A histidine on an exposed helix lay at the centre of the site studied here, offering both a flat ring to lean against and nitrogens for hydrogen bonding. It belongs to the target, a VOC domain-containing protein from Alphaproteobacteria, and the binder was a 65-residue minibinder. All structures and outcomes below were computed, and none was measured in an assay.

Target sequence: MYLFRHVMVGANDLDESKKFYDAILGVLGLPAGVNEGNKCRWLGEGGQFLIKLPIDGESATHANGGTIGFECSSTAMVHAWYAAGMSNGGTCITPPELSDRGVYKLFLAYIRDPVGNKLNASHKLPE

Starting binder sequence: GLELVDAASVPAKDSDGNDITYYIYYYRLKDKPYLEIDIVVKEKDGKYKIASVNAEIVKKDYKYN

Predicted structure:
């Protein structure tokens, strides 16, 4: 069972946001998203990620305090994810670093997408 | 000086489905304990560009994967 059927965030410029998400999700092994007119869709093994022009025609916003976390299979993948985002319209919150959570350690990075949604990529390290 | 202590590669794709490879080069500073410089290089069609440069303080025996 997968936790999410889908996650969707807003976009103001579909091409700009698609370029960003193609890059970071491509590092995670997903093919380029499908443009469906007012939204783009990426298919994972379990669940989907989407970006959409808001239906009310207003500017997309991002949730204060919201974060979407992506699973990485290695520290190298976190590095690549971060580099892909920064090269394609993302902005830095936390560059790749080790984060000690007491009983486990994460290697992680945080960036914002083009509209300001906060994103995380992390890899849980062995003890 | 900088000493290369490890390297890795991560395959990816761009929006057009073209193959991209990210190479991660891990360097340690010989004169400072456990300071690490990580350089990410993007390769596409035989062309290479630095994609990011990051620094962190790490323990000596930390392993990368």
């Amino acid at each position: 069972m997968y936790l999410f059927r889908h996650v969707m965030v807003g976009a103001n410029d579909l091409d700009e946001s698609k370029k960003f998400y193609d890059a970071i999700l491509g590092v995670l092994g997903l093919p380029a998203g499908v443009n469906e007119g007012n939204k783009c869709r990426w298919l994972g093994e379990g669940g989907q990620f989407l970006i959409k022009l808001p239906i009310d025609g207003e500017s997309a916003t991002h949730a204060n305090g919201g974060t979407i976390g992506f699973e990485c299979s290695s520290t190298a993948m976190v590095h690549a994810w971060y580099a892909a985002g920064m090269s394609n319209g993302g902005t830095c919150i936390t560059p790749p670093e080790l984060s000690d959570r007491g009983v486990y350690k994460l290697f992680l990075a945080y960036i914002r997408d083009p509209v300001g949604n906060k994103l995380n990529a992390s890899h849980k390290l062995p003890e | 000086g900088l000493e290369l202590v490890d390297a890795a590669s991560v395959p990816a794709k761009d929006s057009d489905g073209n193959d991209i490879t990210y190479y991660i080069y891990y360097y340690r500073l010989k004169d400072k304990p456990y300071l690490e410089i990580d350089i990410v290089v993007k390769e596409k069609d035989g062309k290479y560009k630095i994609a990011s440069v990051n620094a962190e303080i790490v323990k000596k025996d930390y392993k990368y994967n």

That histidine was H79, and the starting binder's strands lay across it and the target alanines A76, A80, A83 and A84. Each variant was built from the working design, the best so far, and compared with it.

The first variant, V10K, was predicted to be severely damaging. Binder V10 had rested against target A76, M77 and A80, whereas the lysine variant could not be placed on the target with confidence. A long, charged side chain probably suited this nonpolar patch poorly.

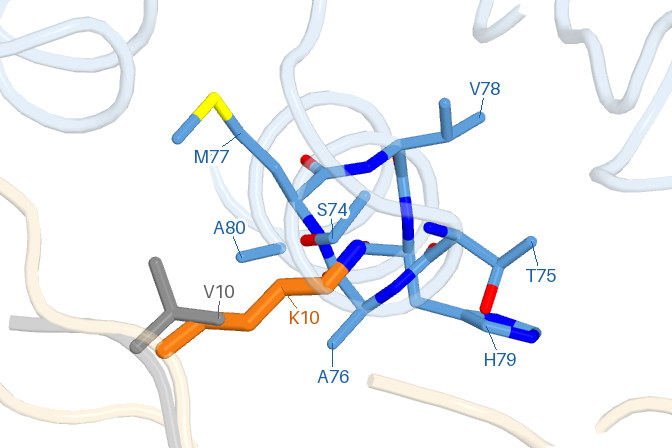
V10K overlaid on the earlier pose near target A76, M77 and A80, with the old side chain gray, the new one orange and target residues blue. Each close-up shows one of several predicted models, with close polar atoms joined by dashes; the text follows the consensus of the predictions, so the two can differ.

P11V+Y26S+V40I+N65D ranked far worse, and no reliable binding arrangement emerged. Binder Y26 and V40 had both touched target H79, while binder N65 had hydrogen-bonded to target T75, A76 and H123. Losing the tyrosine ring or adding charge at the terminus could have hurt, but the effects could not be separated.

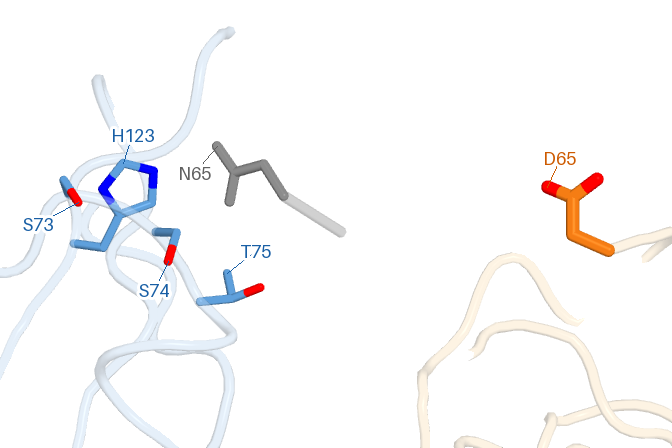
N65D overlaid on the earlier pose beside target S74, T75 and H123.

S15A+N54S+N65Q also underperformed badly in silico, leaving the binder's position uncertain. Alanine removed the hydroxyl with which binder S15 could bond to target D22, serine shortened a residue that only grazed the target, and glutamine lengthened the terminal side chain. No single cause could be identified, and the starting design stayed in place.

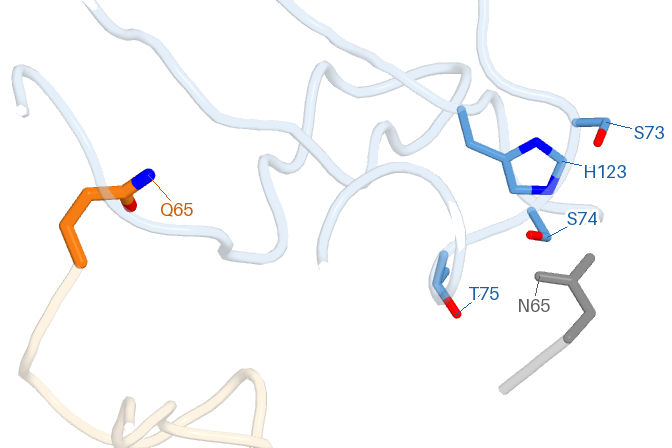
N65Q overlaid on the earlier pose beside target S74, T75 and H123.

E56L was expected to enhance affinity greatly. The binder's glutamate had hovered near target P96, E97, L98 and F107, whereas leucine settled against E97 and F107. The mutation probably relieved repulsion from E97 while supplying a hydrophobic partner for the phenyl ring. Elsewhere, binder Y26 gained hydrogen bonds to target T75 and the backbone of A76. This variant became the working design.

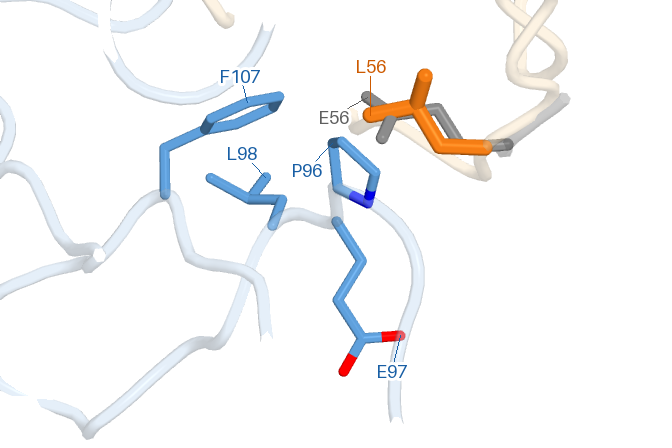
E56L among target P96, E97, L98 and F107.

A51P was predicted to be tolerated, with no real change in rank. Proline turned a glancing contact with target A83 into a firmer one, but binder Y62 lost its contact with target L98. The mutation was not kept.

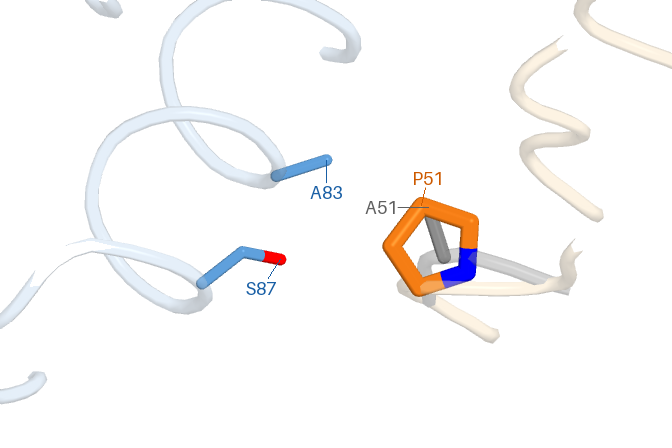
A51P beside target A83 and S87.

N54W+Y62W+N65H ranked about level with the working design and was also set aside. Binder W54 spread over target H79, Y82, P95 and P96, but gave up the asparagine's hydrogen bond to H79. Binder W62 reached beyond target L98 and L125 to S99, D100 and K105. Position 65 no longer held the target steadily, with either side chain. A broader contact surface thus brought no predicted gain.

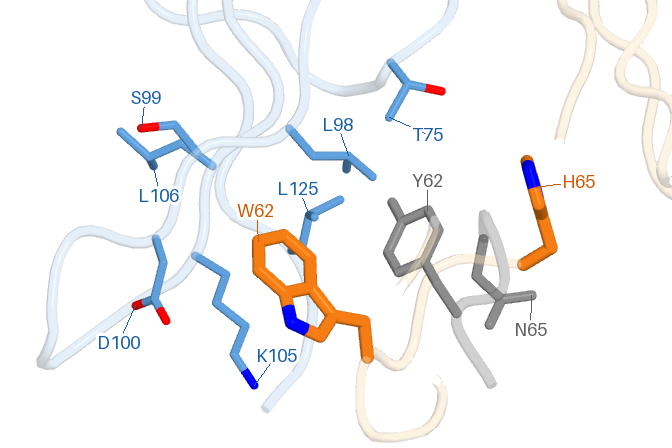
Y62W and N65H with target T75, L98, D100, K105 and L125.

D6K+A8D+N54T was superior by the score. Binder K6 came just within reach of target T75, and D8 lay against target A76 more firmly than alanine had. Binder T54 kept the contact with target P96 but no longer engaged H79. Threonine favors strands and may have steadied the sheet, although no mutation could be credited alone. All three were carried forward.

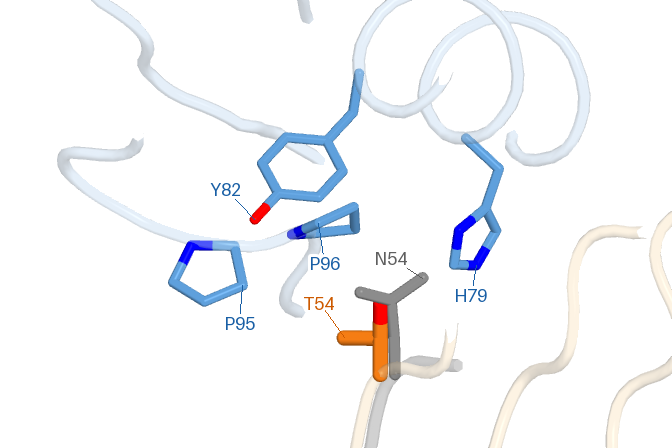
N54T near target H79, Y82, P95 and P96.

S15A alone made no appreciable difference to the ranking. The binder's serine had by now been lying against target K19, and alanine only brushed target D22. The hydroxyl appeared dispensable in this background, but the working design was left as it was.

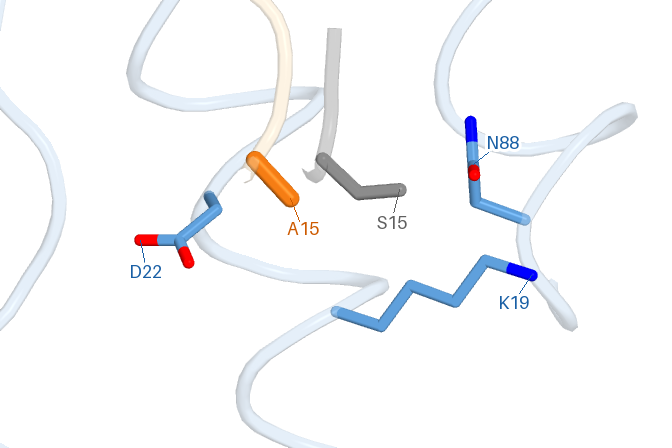
S15A near target K19, D22 and N88.

Y22L was expected to reduce affinity and was not adopted. The binder's tyrosine had spanned target V27 and A80, which sit on different helices, while leucine reached only A80. The shorter, nonaromatic side chain presumably covered this shallow surface less well.

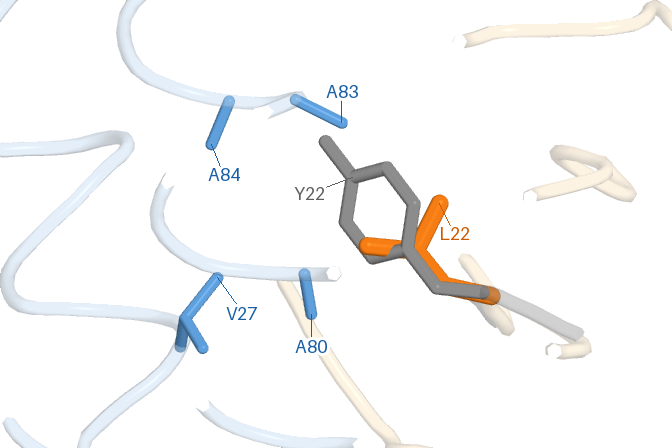
Y22L facing target V27, A80, A83 and A84.

K13Y+S15E+I24F+D38L was markedly inferior by the score, and the complex could not be modelled with confidence. Binder I24 had fitted against target A76 and H79, where phenylalanine may have been too bulky. Leucine could not replace the side-chain hydrogen bond from binder D38 to H79, and E15 put a negative charge near target D22. Any of these, or the new ring at binder position 13, might have contributed.

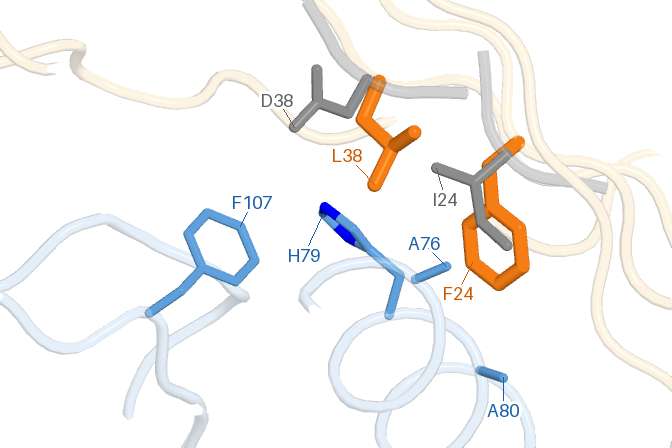
I24F and D38L overlaid on the earlier pose around target A76, H79, A80 and F107.

V40F ranked far worse. Binder V40 had touched only target H79, while phenylalanine also reached A80 and A83, but the whole binder shifted. Binder Y22 lost its contacts with target V27 and A80. The likely reading is that the ring did not fit between sheet and helix without displacing a useful neighbor.

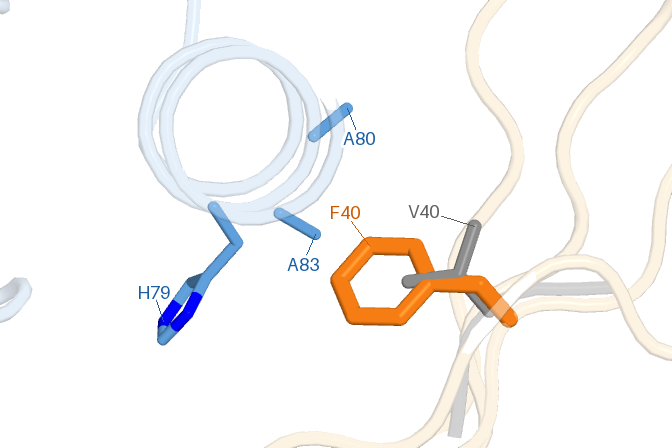
V40F beside target H79, A80 and A83, with the earlier binder overlaid on the new pose.

V10L+P11Q+A51Y+Y64F was predicted to be strongly damaging. Binder L10 touched target M77 in place of A76 and A80, Q11 made no lasting contact, and binder A12 came away from target V27. Binder Y51 gained target A83 and S87, while F64 remained marginal. As with lysine earlier, a longer residue at position 10 accompanied a poor result, though here the blame could not be assigned.

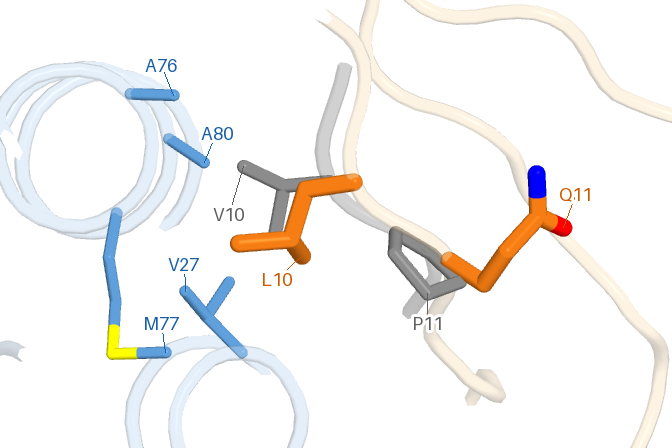
V10L and P11Q near target V27, A76, M77 and A80.

S15A+I20V+V40S+I57P outperformed the working design in silico and replaced it. Binder A15 kept the contact with target K19, V20 stayed clear of the target, S40 drew back from target H79, and P57 skimmed target L98. The added contacts arose at unmutated positions: binder T54 gained target Y82 and P95, and binder L56 exchanged target F107 for L98. Binder Y22, meanwhile, left target V27. Since S15A alone had been neutral, the other mutations or the combination probably mattered, perhaps by letting the sheet settle differently.

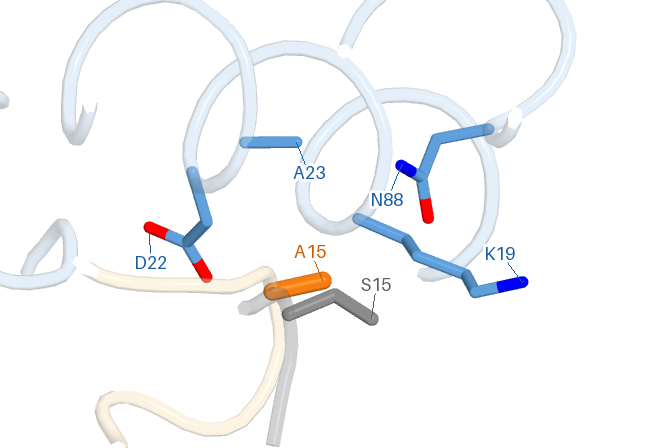
S15A with target K19, D22, A23 and N88.

K6N+D38Q+L56P was expected to reduce affinity sharply. Binder P56 lost the leucine's contacts with target E97 and L98, Q38 still touched target H79 but without the hydrogen bond, and N6 had no steady partner. Binder Y26 also lost its bonds to target T75 and A76. Proline lacks a backbone amide hydrogen and may have distorted the strand, but its effect was not isolated.

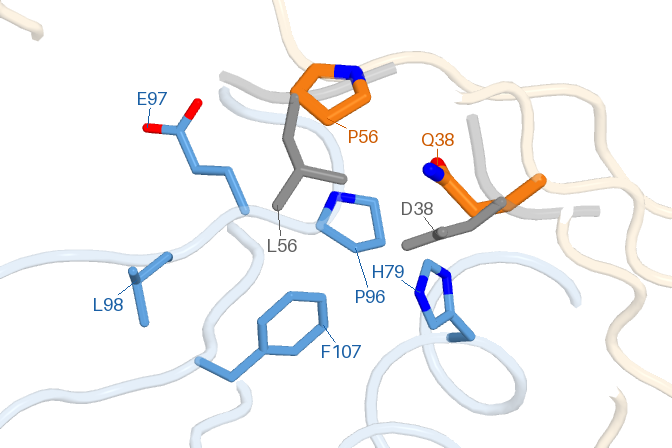
L56P and D38Q with target H79, P96, E97, L98 and F107.

Y22L, applied to the newer working design, ranked far worse. The binder's tyrosine now covered target A80 and A83, whereas leucine touched H79 and A80. Binder V10 lost target A80, A12 lost target V27, and K13 lost its backbone hydrogen bond with target G26. The ring therefore seemed to help seat the neighboring strand as well as to cover the alanines.

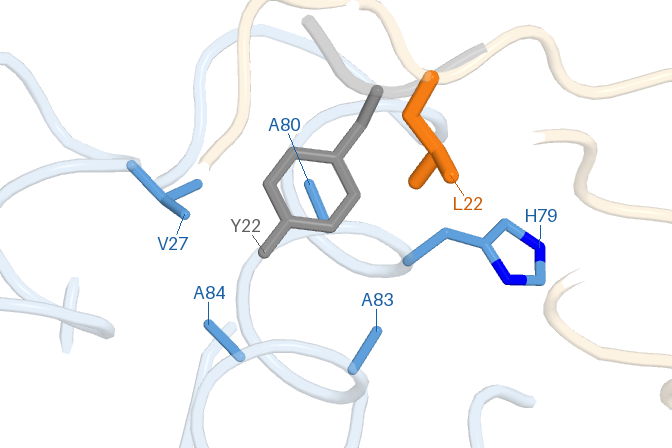
Y22L among target V27, H79, A80, A83 and A84.

D8S+K13S+S52A+L56F was inferior by the score. Binder S8 held target A76 only loosely, S13 lacked the backbone bond to target G26, and A52 preserved the contact with target Y82. Binder F56 added target P96 and F107 to the leucine's partners, while binder T54 lost target Y82 and P95. The contacts did not single out a cause.

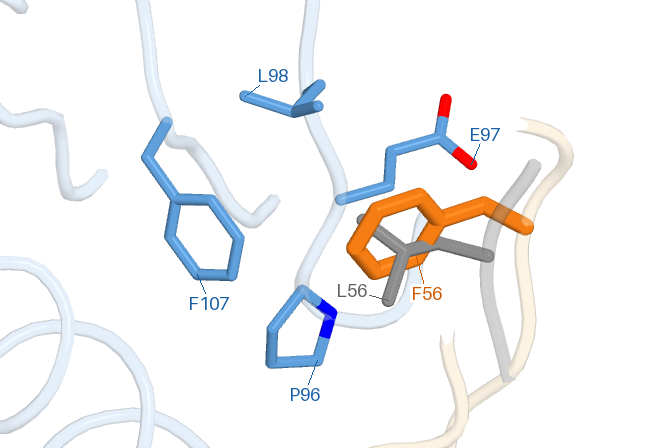
L56F beside target P96, E97, L98 and F107.

D8W+Y22V+L56W underperformed severely in silico and gave no trustworthy model of the complex. It placed large indole rings at binder positions facing target A76, E97 and L98, and removed the tyrosine over target A80 and A83. The earlier leucine results made Y22V a plausible culprit, although crowding by either tryptophan was also possible.

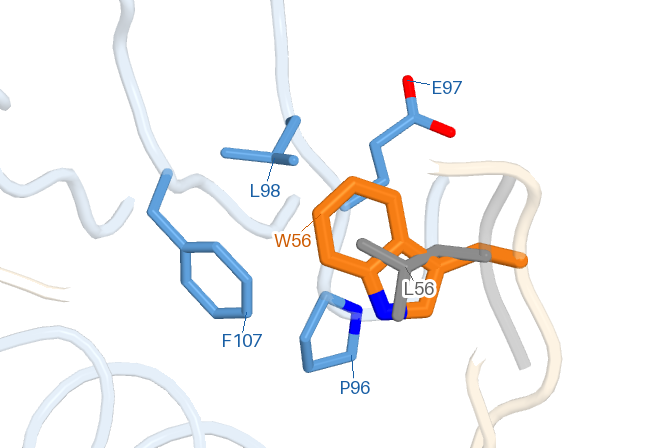
L56W overlaid on the earlier pose near target P96, E97, L98 and F107.

L56F alone was predicted to be tolerated, ranking about the same, so leucine was retained. Phenylalanine again extended the contacts from target E97 and L98 to P96 and F107, while binder K13, T54 and Y64 lost contacts with target G26, Y82 and T75, respectively. Gains and losses apparently cancelled. This suggested that the decline with D8S+K13S+S52A+L56F had involved the other mutations.

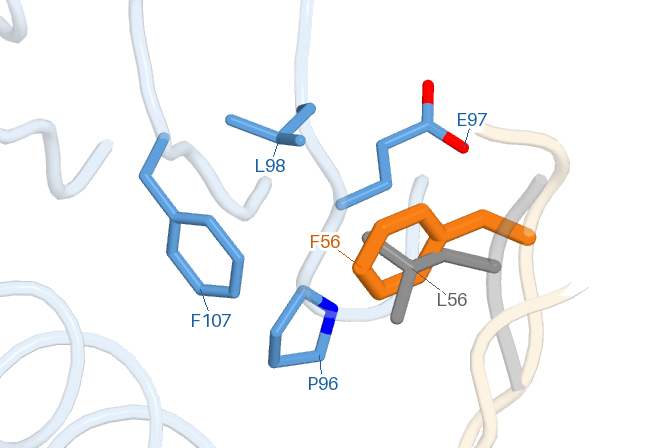
L56F as a single mutation among target P96, E97, L98 and F107.

The best design overall combined E56L, D6K+A8D+N54T and S15A+I20V+V40S+I57P. It ranked far better than the start, and its interface was predicted with confidence.

Final binder sequence: GLELVKADSVPAKDADGNDVTYYIYYYRLKDKPYLEIDISVKEKDGKYKIASVTALPVKKDYKYN

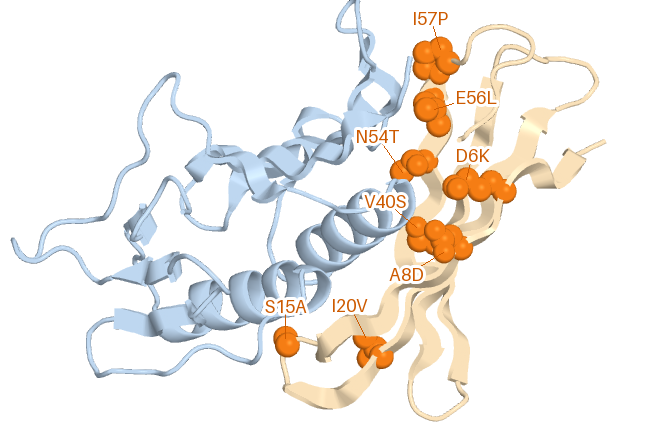
The final complex, with the target pale blue, the binder pale orange and side chains that differ from the start shown as orange spheres.

The predictions favored a binder whose sheet fits closely over the target's alanine-rich helix. Its best-supported positions were a compact nonpolar valine at 10 over target A76 and A80, a tyrosine at 22 over target A80 and A83, and a hydrophobic residue at 56 beside target E97 and L98. Leucine there gave the only gain traced to a single mutation, and phenylalanine did about as well. Position 40, next to target H79, appeared to need a small side chain.

Around target H79, the favored design kept binder I24 for nonpolar contact, D38 for a hydrogen bond, and Y26, which also bonded to target T75 and A76. These were changed only in groups, so their individual importance remained uncertain. At the margins, binder T54 met target Y82, P95 and P96, binder Y62 met target L98 and K105, and binder K59 formed a salt bridge with target D100.

The predictions argued against lysine at binder position 10, loss of the ring at 22, a bulky ring at 40 and glutamate at 56, and more tentatively against proline or tryptophan at 56. Larger side chains often touched more of the target without ranking better, so the models favored preserving the fit of the whole sheet over enlarging any one contact.